The target is an ADP ribosyltransferase domain-containing protein from Desulfosporosinus.

Target sequence: MEFLKSLKNNSSFRTFECRDAIRQWCDHYYSAWEQQLTSEEVKNIKLYTSCSFKYNEHFRHCKYPRFENKTQHIDSALNKASTPEDVIAFRWIDLEGLQGLGSTSTLYDGKKLLEKGFSSTTLFFNGNREYSADVLFILKVPKNFNGACLKNISNIRSEDELLLKRNSIYTVERTIYSTDAHAILLCNVQ

Starting minibinder: MEVKVTKDGITTNDGMKIEKLNFKQVFEFGDKLYEYFGPDKKDKANKIFWKTAKKFKKIVAESQ

This is the structural model for those sequences.
Amino acid sequence: MEFLKSLKNNSSFRTFECRDAIRQWCDHYYSAWEQQLTSEEVKNIKLYTSCSFKYNEHFRHCKYPRFENKTQHIDSALNKASTPEDVIAFRWIDLEGLQGLGSTSTLYDGKKLLEKGFSSTTLFFNGNREYSADVLFILKVPKNFNGACLKNISNIRSEDELLLKRNSIYTVERTIYSTDAHAILLCNVQ
Amino acid sequence: MEVKVTKDGITTNDGMKIEKLNFKQVFEFGDKLYEYFGPDKKDKANKIFWKTAKKFKKIVAESQ
């Protein structure tokens, strides 16, 4: 993707060329974090990765109140986590998800989108559109952000997932319409 | 306001017209809605926009 090549050349934000590099990065920077997690924190992260759709429905619409205690354990885990450097993370989302992130219809430079839930991102981009996705977020996640690599915790996936804290704000830096059917949003995260 | 969404574009009963239907054009229609309603009616513009975007998504899904 041409704009990712430009982004890599013009920013301090780390990108990864292969999954092995991501695995080594996660092992190096998140092993100590993993060792300090409680059993409840681990249990609830695994549960989230298994049923994130229901969690997202709850955060956007207060639909499943029973998730509040479970969410607190995940919050606690991520409050102990810190990104070790500026990093690029990728997130595919549909239009319904995009509606949940903001109150306004237009995607303009400087627009702020609030993700009330966790941000389930990947550090690996293979160029393929994710199933049913309408928007690709390219997230510039700064150093010292509350987020963690879940690679060694999630038994369900070998994905290169970076999970970001709840209530993250995405500030649109650039909107790119790469096809008639979807958009790419380059965002700063805070 | 009444909004008609087809493969050929978006029209309204107030005379707004977008002649092609794609993702970029849906958000350009959103810009027109904000201009039409103004900042004091932003919630109304948002409501119409997301209803239109939902129709667009359905049309795209039906054409695949």

Every structure and binding outcome here is a computational prediction, with nothing measured in the lab.

For the binder carrying Asn46His and Trp50Thr, predicted association with the target is disfavored relative to the starting design, our initial incumbent. Both mutations lie in the binder's second helix, where they add an imidazole and remove a large aromatic ring. Neither design docks convincingly, so there are no reliable contacts to explain the difference.

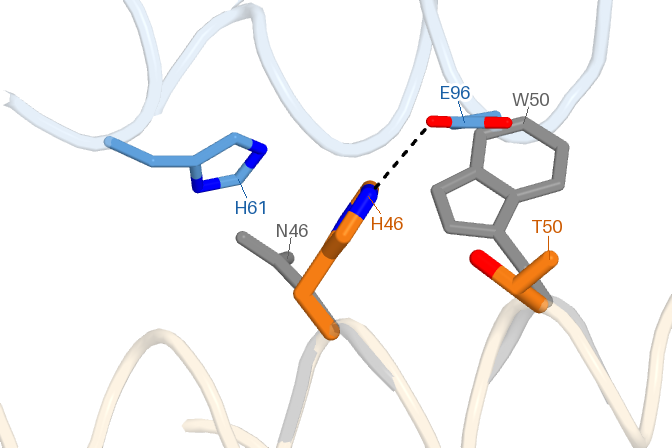
Trp50Thr and Asn46His near target His61 and Glu96, with the old binder overlaid on the new pose, old side chains in gray, new ones in orange and target residues in blue. Only one of the repeated predictions is pictured each time, with dashes for its possible hydrogen bonds; a bond that most other predictions lack is treated as absent in the text.

The variant with Asn46Thr and Phe49Tyr is a weaker predicted hit than the incumbent. Again in the second helix, an amide becomes a β-branched alcohol and a phenyl ring gains a hydroxyl. The binding mode remains uncertain.

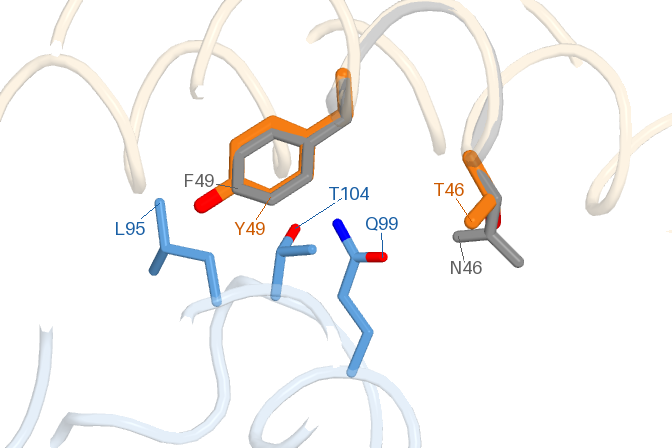
Phe49Tyr and Asn46Thr near target Leu95, Gln99 and Thr104, with the old binder overlaid on the new pose.

In the computational screen, Lys24Arg with Phe49Leu is predicted to weaken binding. This keeps a positive charge on the first helix and trades an aromatic for an aliphatic side chain on the second, without settling the binder onto a site.

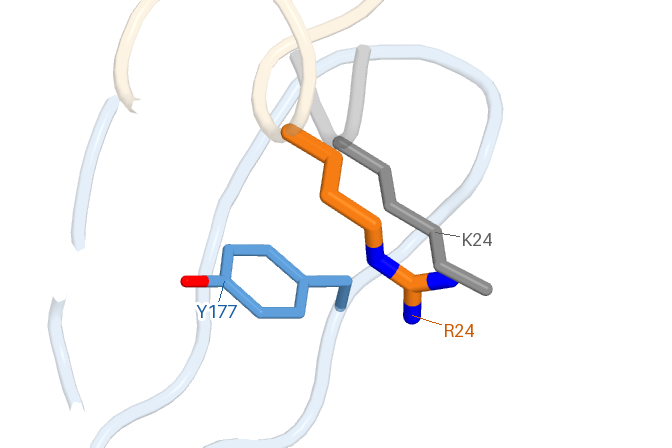
Lys24Arg beside target Tyr177.

With Asp31Asn and Lys57His, modelled association is less favorable than the incumbent's. The first helix loses a negative charge and the second a full positive one, but neither can be tied to a dependable contact.

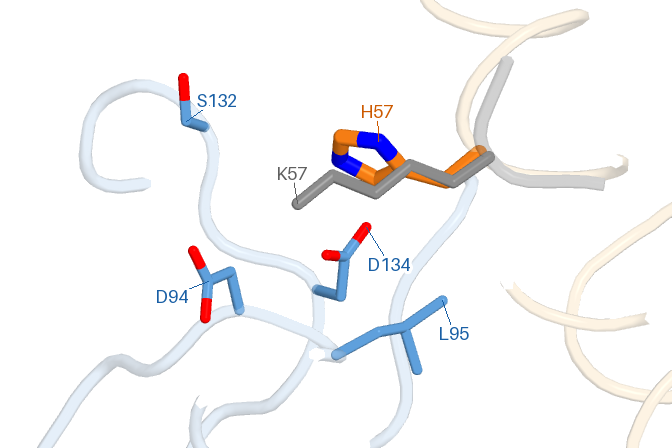
Lys57His with target Asp94, Leu95, Ser132 and Asp134.

Lys24Leu plus Asp31Gly gives a weaker predicted hit. Both remove charges from the first helix, and glycine generally destabilizes helices, though with the pose still unresolved the cause is open. The starting design remains the incumbent.

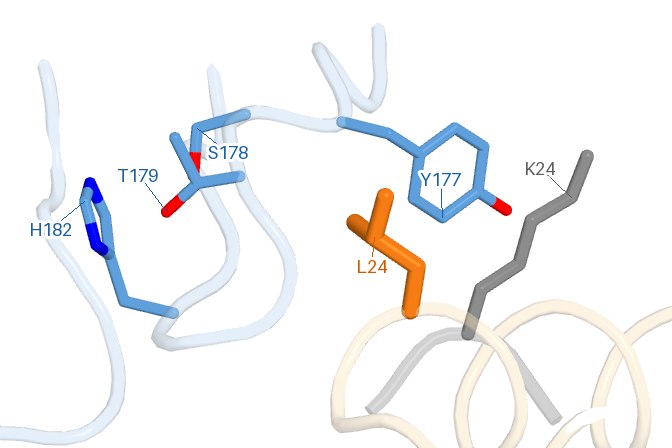
Lys24Leu with target Tyr177, Ser178, Thr179 and His182.

Phe23Ile together with Tyr34Phe is predicted to strengthen binding, and both mutations carry forward. A credible pose now appears, involving both of these first-helix positions. Binder Ile23 nestles against target Tyr177, Ala181, His182 and Ala183, while binder Phe34 rests on target Ser105. A compact hydrophobe plausibly fits among those rings and methyl groups better than a phenyl does, but the two mutations arrive together and share the credit.

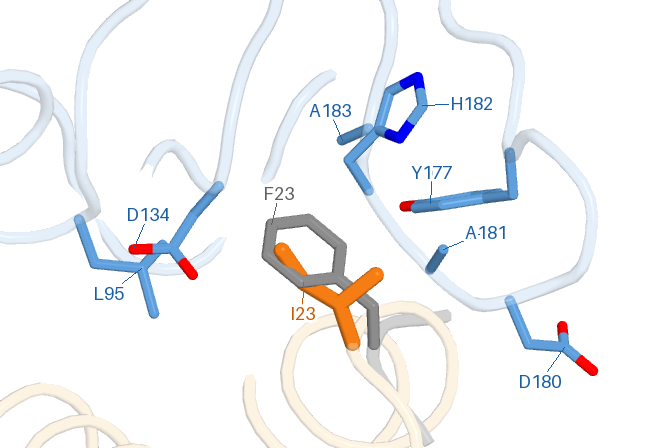
Phe23Ile with target Leu95, Asp134, Tyr177 and Asp180 through Ala183.

For the variant carrying Lys24Ile and Lys57Phe, predicted association is strongly disfavored relative to the new incumbent. There, binder Lys24 lies against target Tyr177, and binder Lys57 forms a salt bridge with target Asp134. Isoleucine lacks lysine's reach and phenylalanine cannot pair with a carboxylate, so either could explain why the pose is no longer trustworthy.

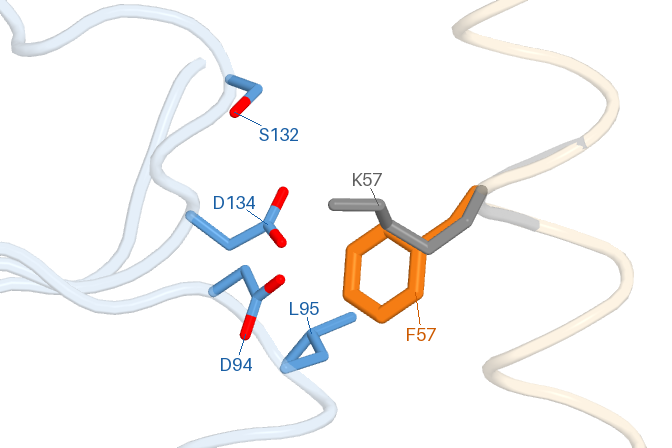
Lys57Phe near target Asp94, Leu95, Ser132 and Asp134, with the variant overlaid on the earlier design's pose.

The binder with Phe34Ala, Asn46His, Phe49Met and Lys57Gln is a much weaker predicted hit. In the incumbent, Phe34 touches target Ser105, Asn46 and Phe49 lean on target Thr104, and Lys57 pairs with target Asp134. The variant gives up two rings and that charge, and has no well-defined pose. The individual costs cannot be separated.

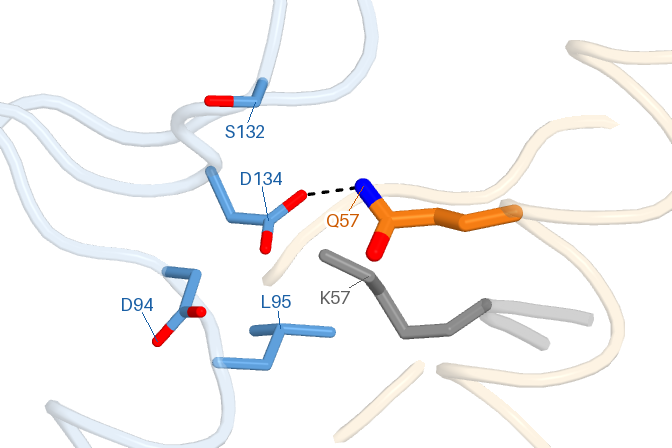
Lys57Gln with target Asp94, Leu95, Ser132 and Asp134.

Combining Lys24Ile, Asp31Tyr, Phe34Trp and Phe49Ile is predicted to weaken binding. The original side chains meet target Tyr177, Thr106, Ser105 and Thr104, respectively, and the docking becomes uncertain once they are replaced. Larger rings at binder positions 31 and 34 may crowd that serine- and threonine-rich target loop, though the other two mutations could equally be responsible.

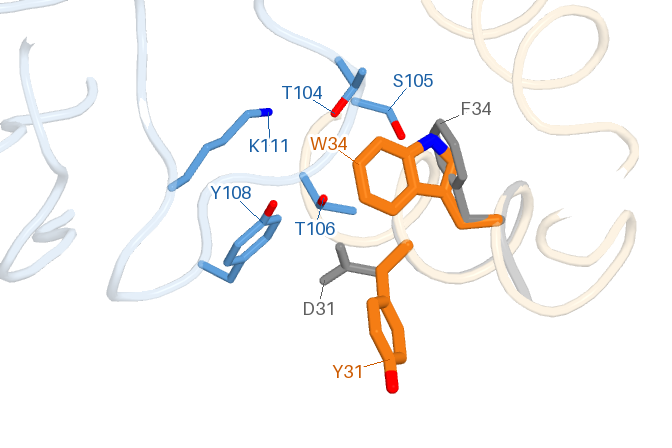
Asp31Tyr and Phe34Trp near target Thr104, Ser105, Thr106 and Tyr108, with the variant overlaid on the earlier design's pose.

With Lys24Phe and Phe34Tyr, computed association is far less favorable than the incumbent's, and no reliable pose remains. A ring replaces the flexible lysine beside target Tyr177, and the hydroxyl returns to the side chain touching target Ser105. Since binder Ile23 is still present, it evidently cannot secure the pose regardless of its neighbors.

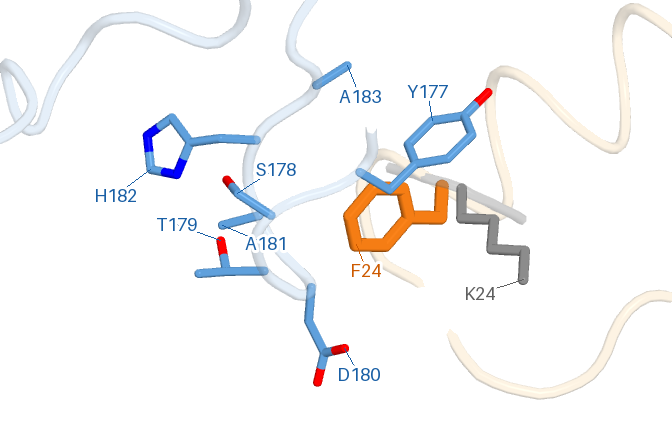
Lys24Phe with target Tyr177 through Ala183.

Phe49Trp plus Lys57Glu makes a much weaker predicted hit, again without convincing docking. Tryptophan adds bulk where binder Phe49 meets target Thr104, and glutamate puts a negative charge where binder Lys57 pairs with target Asp134. Repulsion is a reasonable suspect, consistent with every Lys57 replacement faring worse, although none comes alone.

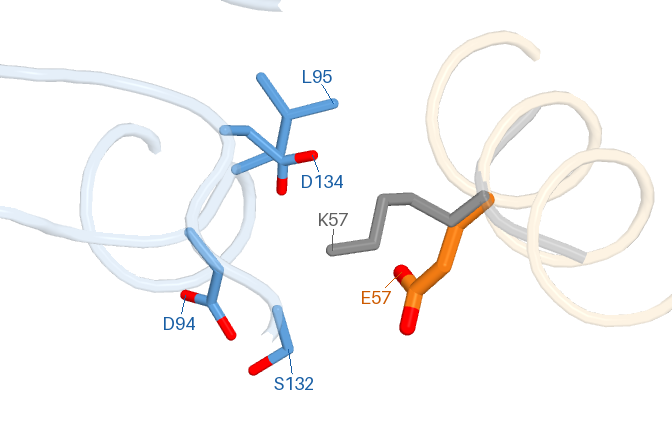
Lys57Glu near target Asp94, Leu95, Ser132 and Asp134, with the variant overlaid on the earlier design's pose.

In the screen, the set Asn22His, Ile23Glu, Phe27Pro and Phe34Tyr is predicted to weaken binding sharply. The incumbent's loop residue Asn22 touches target Asp180, and its Phe27 covers target Leu95, Leu98 and Leu107. The pose dissolves, probably because glutamate brings charge into Ile23's largely nonpolar niche while proline removes a ring and disrupts the first helix. The restored hydroxyl at binder position 34 may also contribute.

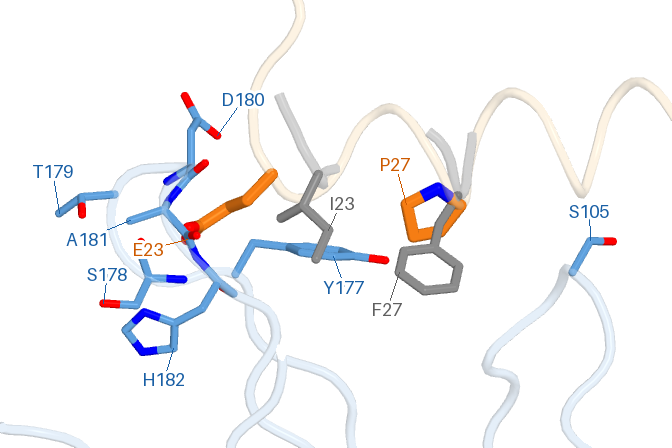
Ile23Glu and Phe27Pro near target Ser105 and Tyr177 through His182, with the variant overlaid on the earlier design's pose.

For the binder carrying Asp31Thr and Trp50Leu, predicted association is strongly favored, making this the incumbent. Binder Asp31 simply rests against target Thr106, whereas Thr31 hydrogen-bonds to it through both backbone and side chain. Binder Trp50 covers target Leu95, Leu98 and Gln99, while the smaller Leu50 sits against Glu96 and Gln99 on that same target helix.

Other contacts shift too. Binder Phe27 exchanges target Leu98 and Leu107 for Tyr108 and Ala183, and binder Asn46 leaves target Thr104 to hydrogen-bond with Gln99. My reading is that less bulk and better polar pairing let the binder reseat, but neither mutation is isolated.

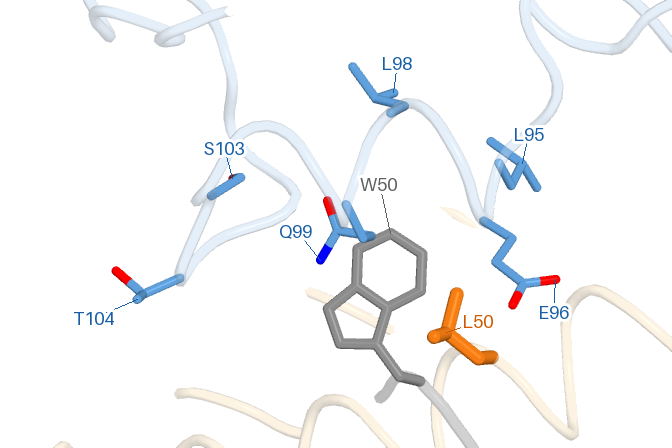
Trp50Leu with target Leu95, Glu96, Leu98, Gln99, Ser103 and Thr104.

The variant with Asn13Asp and Gln25Asn is a stronger predicted hit and takes over as incumbent. Position 13 is in a binder loop and 25 is in the first helix, and neither touches the target consistently before or after. Binder Ile23 also loses a contact with target Asp134, so the interface offers no clear explanation for the gain.

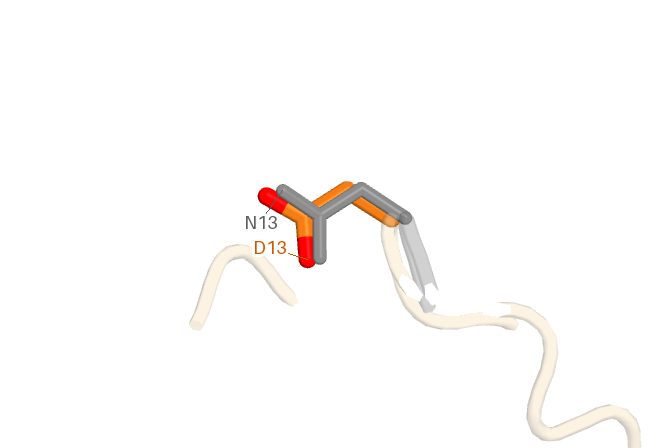
Asn13Asp, with no target residue close enough to draw.

Met16Ile, Val26Leu, Pro39Glu and Ala53Ile together are predicted to strengthen binding, and all are kept. On the second helix, Ala53 touches target Leu95, and the larger Ile53 reaches Glu96 as well. On the first, Leu26 just grazes target Leu95, where valine had no lasting contact. Binder positions 16, in a strand, and 39, in a loop, have no persistent partners either way.

Meanwhile, binder Ile23 picks up target Leu95, Thr31 gains a hydrogen bond to the backbone of target Thr106, and Phe34 moves from target Ser105 to Gln99. Binder Lys57 loses a hydrogen bond to the backbone of target Ser132. Fuller burial of Leu95 is a plausible source of the improvement, though no single mutation can claim it.

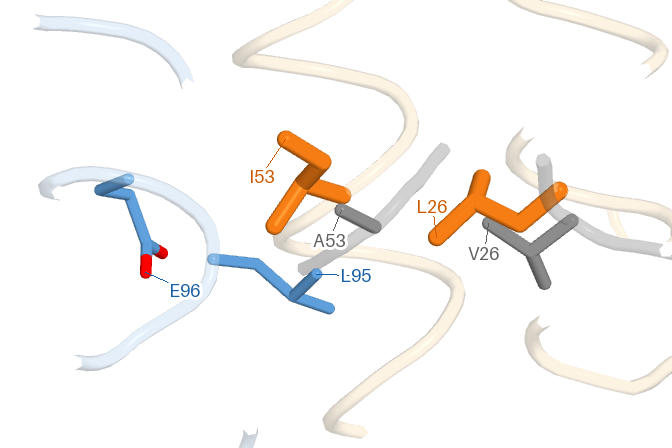
Ala53Ile and Val26Leu with target Leu95 and Glu96.

That variant is the best overall, with a confidently modelled interface and far better predicted binding than the start.

Final sequence: MEVKVTKDGITTDDGIKIEKLNIKNLFEFGTKLFEYFGEDKKDKANKIFLKTIKKFKKIVAESQ

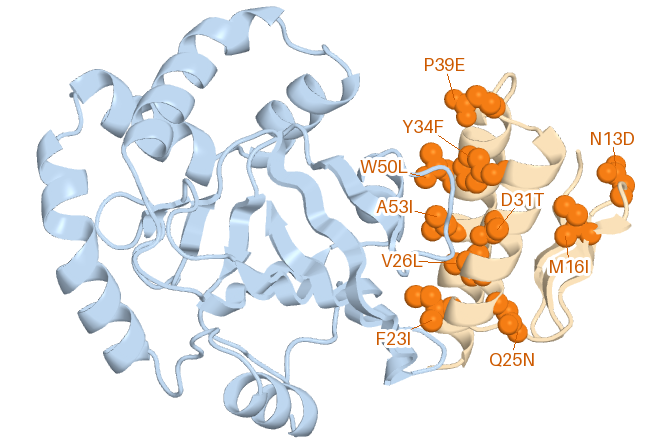
The final complex, with the target in pale blue, the binder in pale orange and side chains that differ from the start as orange spheres.

For this target, the predictions favor surrounding its Leu95 with hydrophobic side chains, here binder Ile23, Phe27, Ile53 and Phe56. Binder position 23 suits a compact, branched hydrophobe that also fits against target Tyr177 and Asp180 through Ala183, with a backbone hydrogen bond to Asp180. Phenylalanines at binder positions 34 and 49 and a mid-sized leucine at 50 gather around target Gln99.

The favored polar residues are binder Thr31, hydrogen-bonding to target Thr106 and Leu107, binder Asn46, hydrogen-bonding to target Gln99, and binder Lys57, forming salt bridges with target Glu96 and Asp134. Binder Lys24 is worth keeping against target Tyr177.

The predictions argue against replacing either of those lysines, putting a charge at binder position 23 or proline at 27, and enlarging the side chains at 31, 34 or 49 to tyrosine or tryptophan. Because every variant combines mutations, these preferences are inferences from combinations.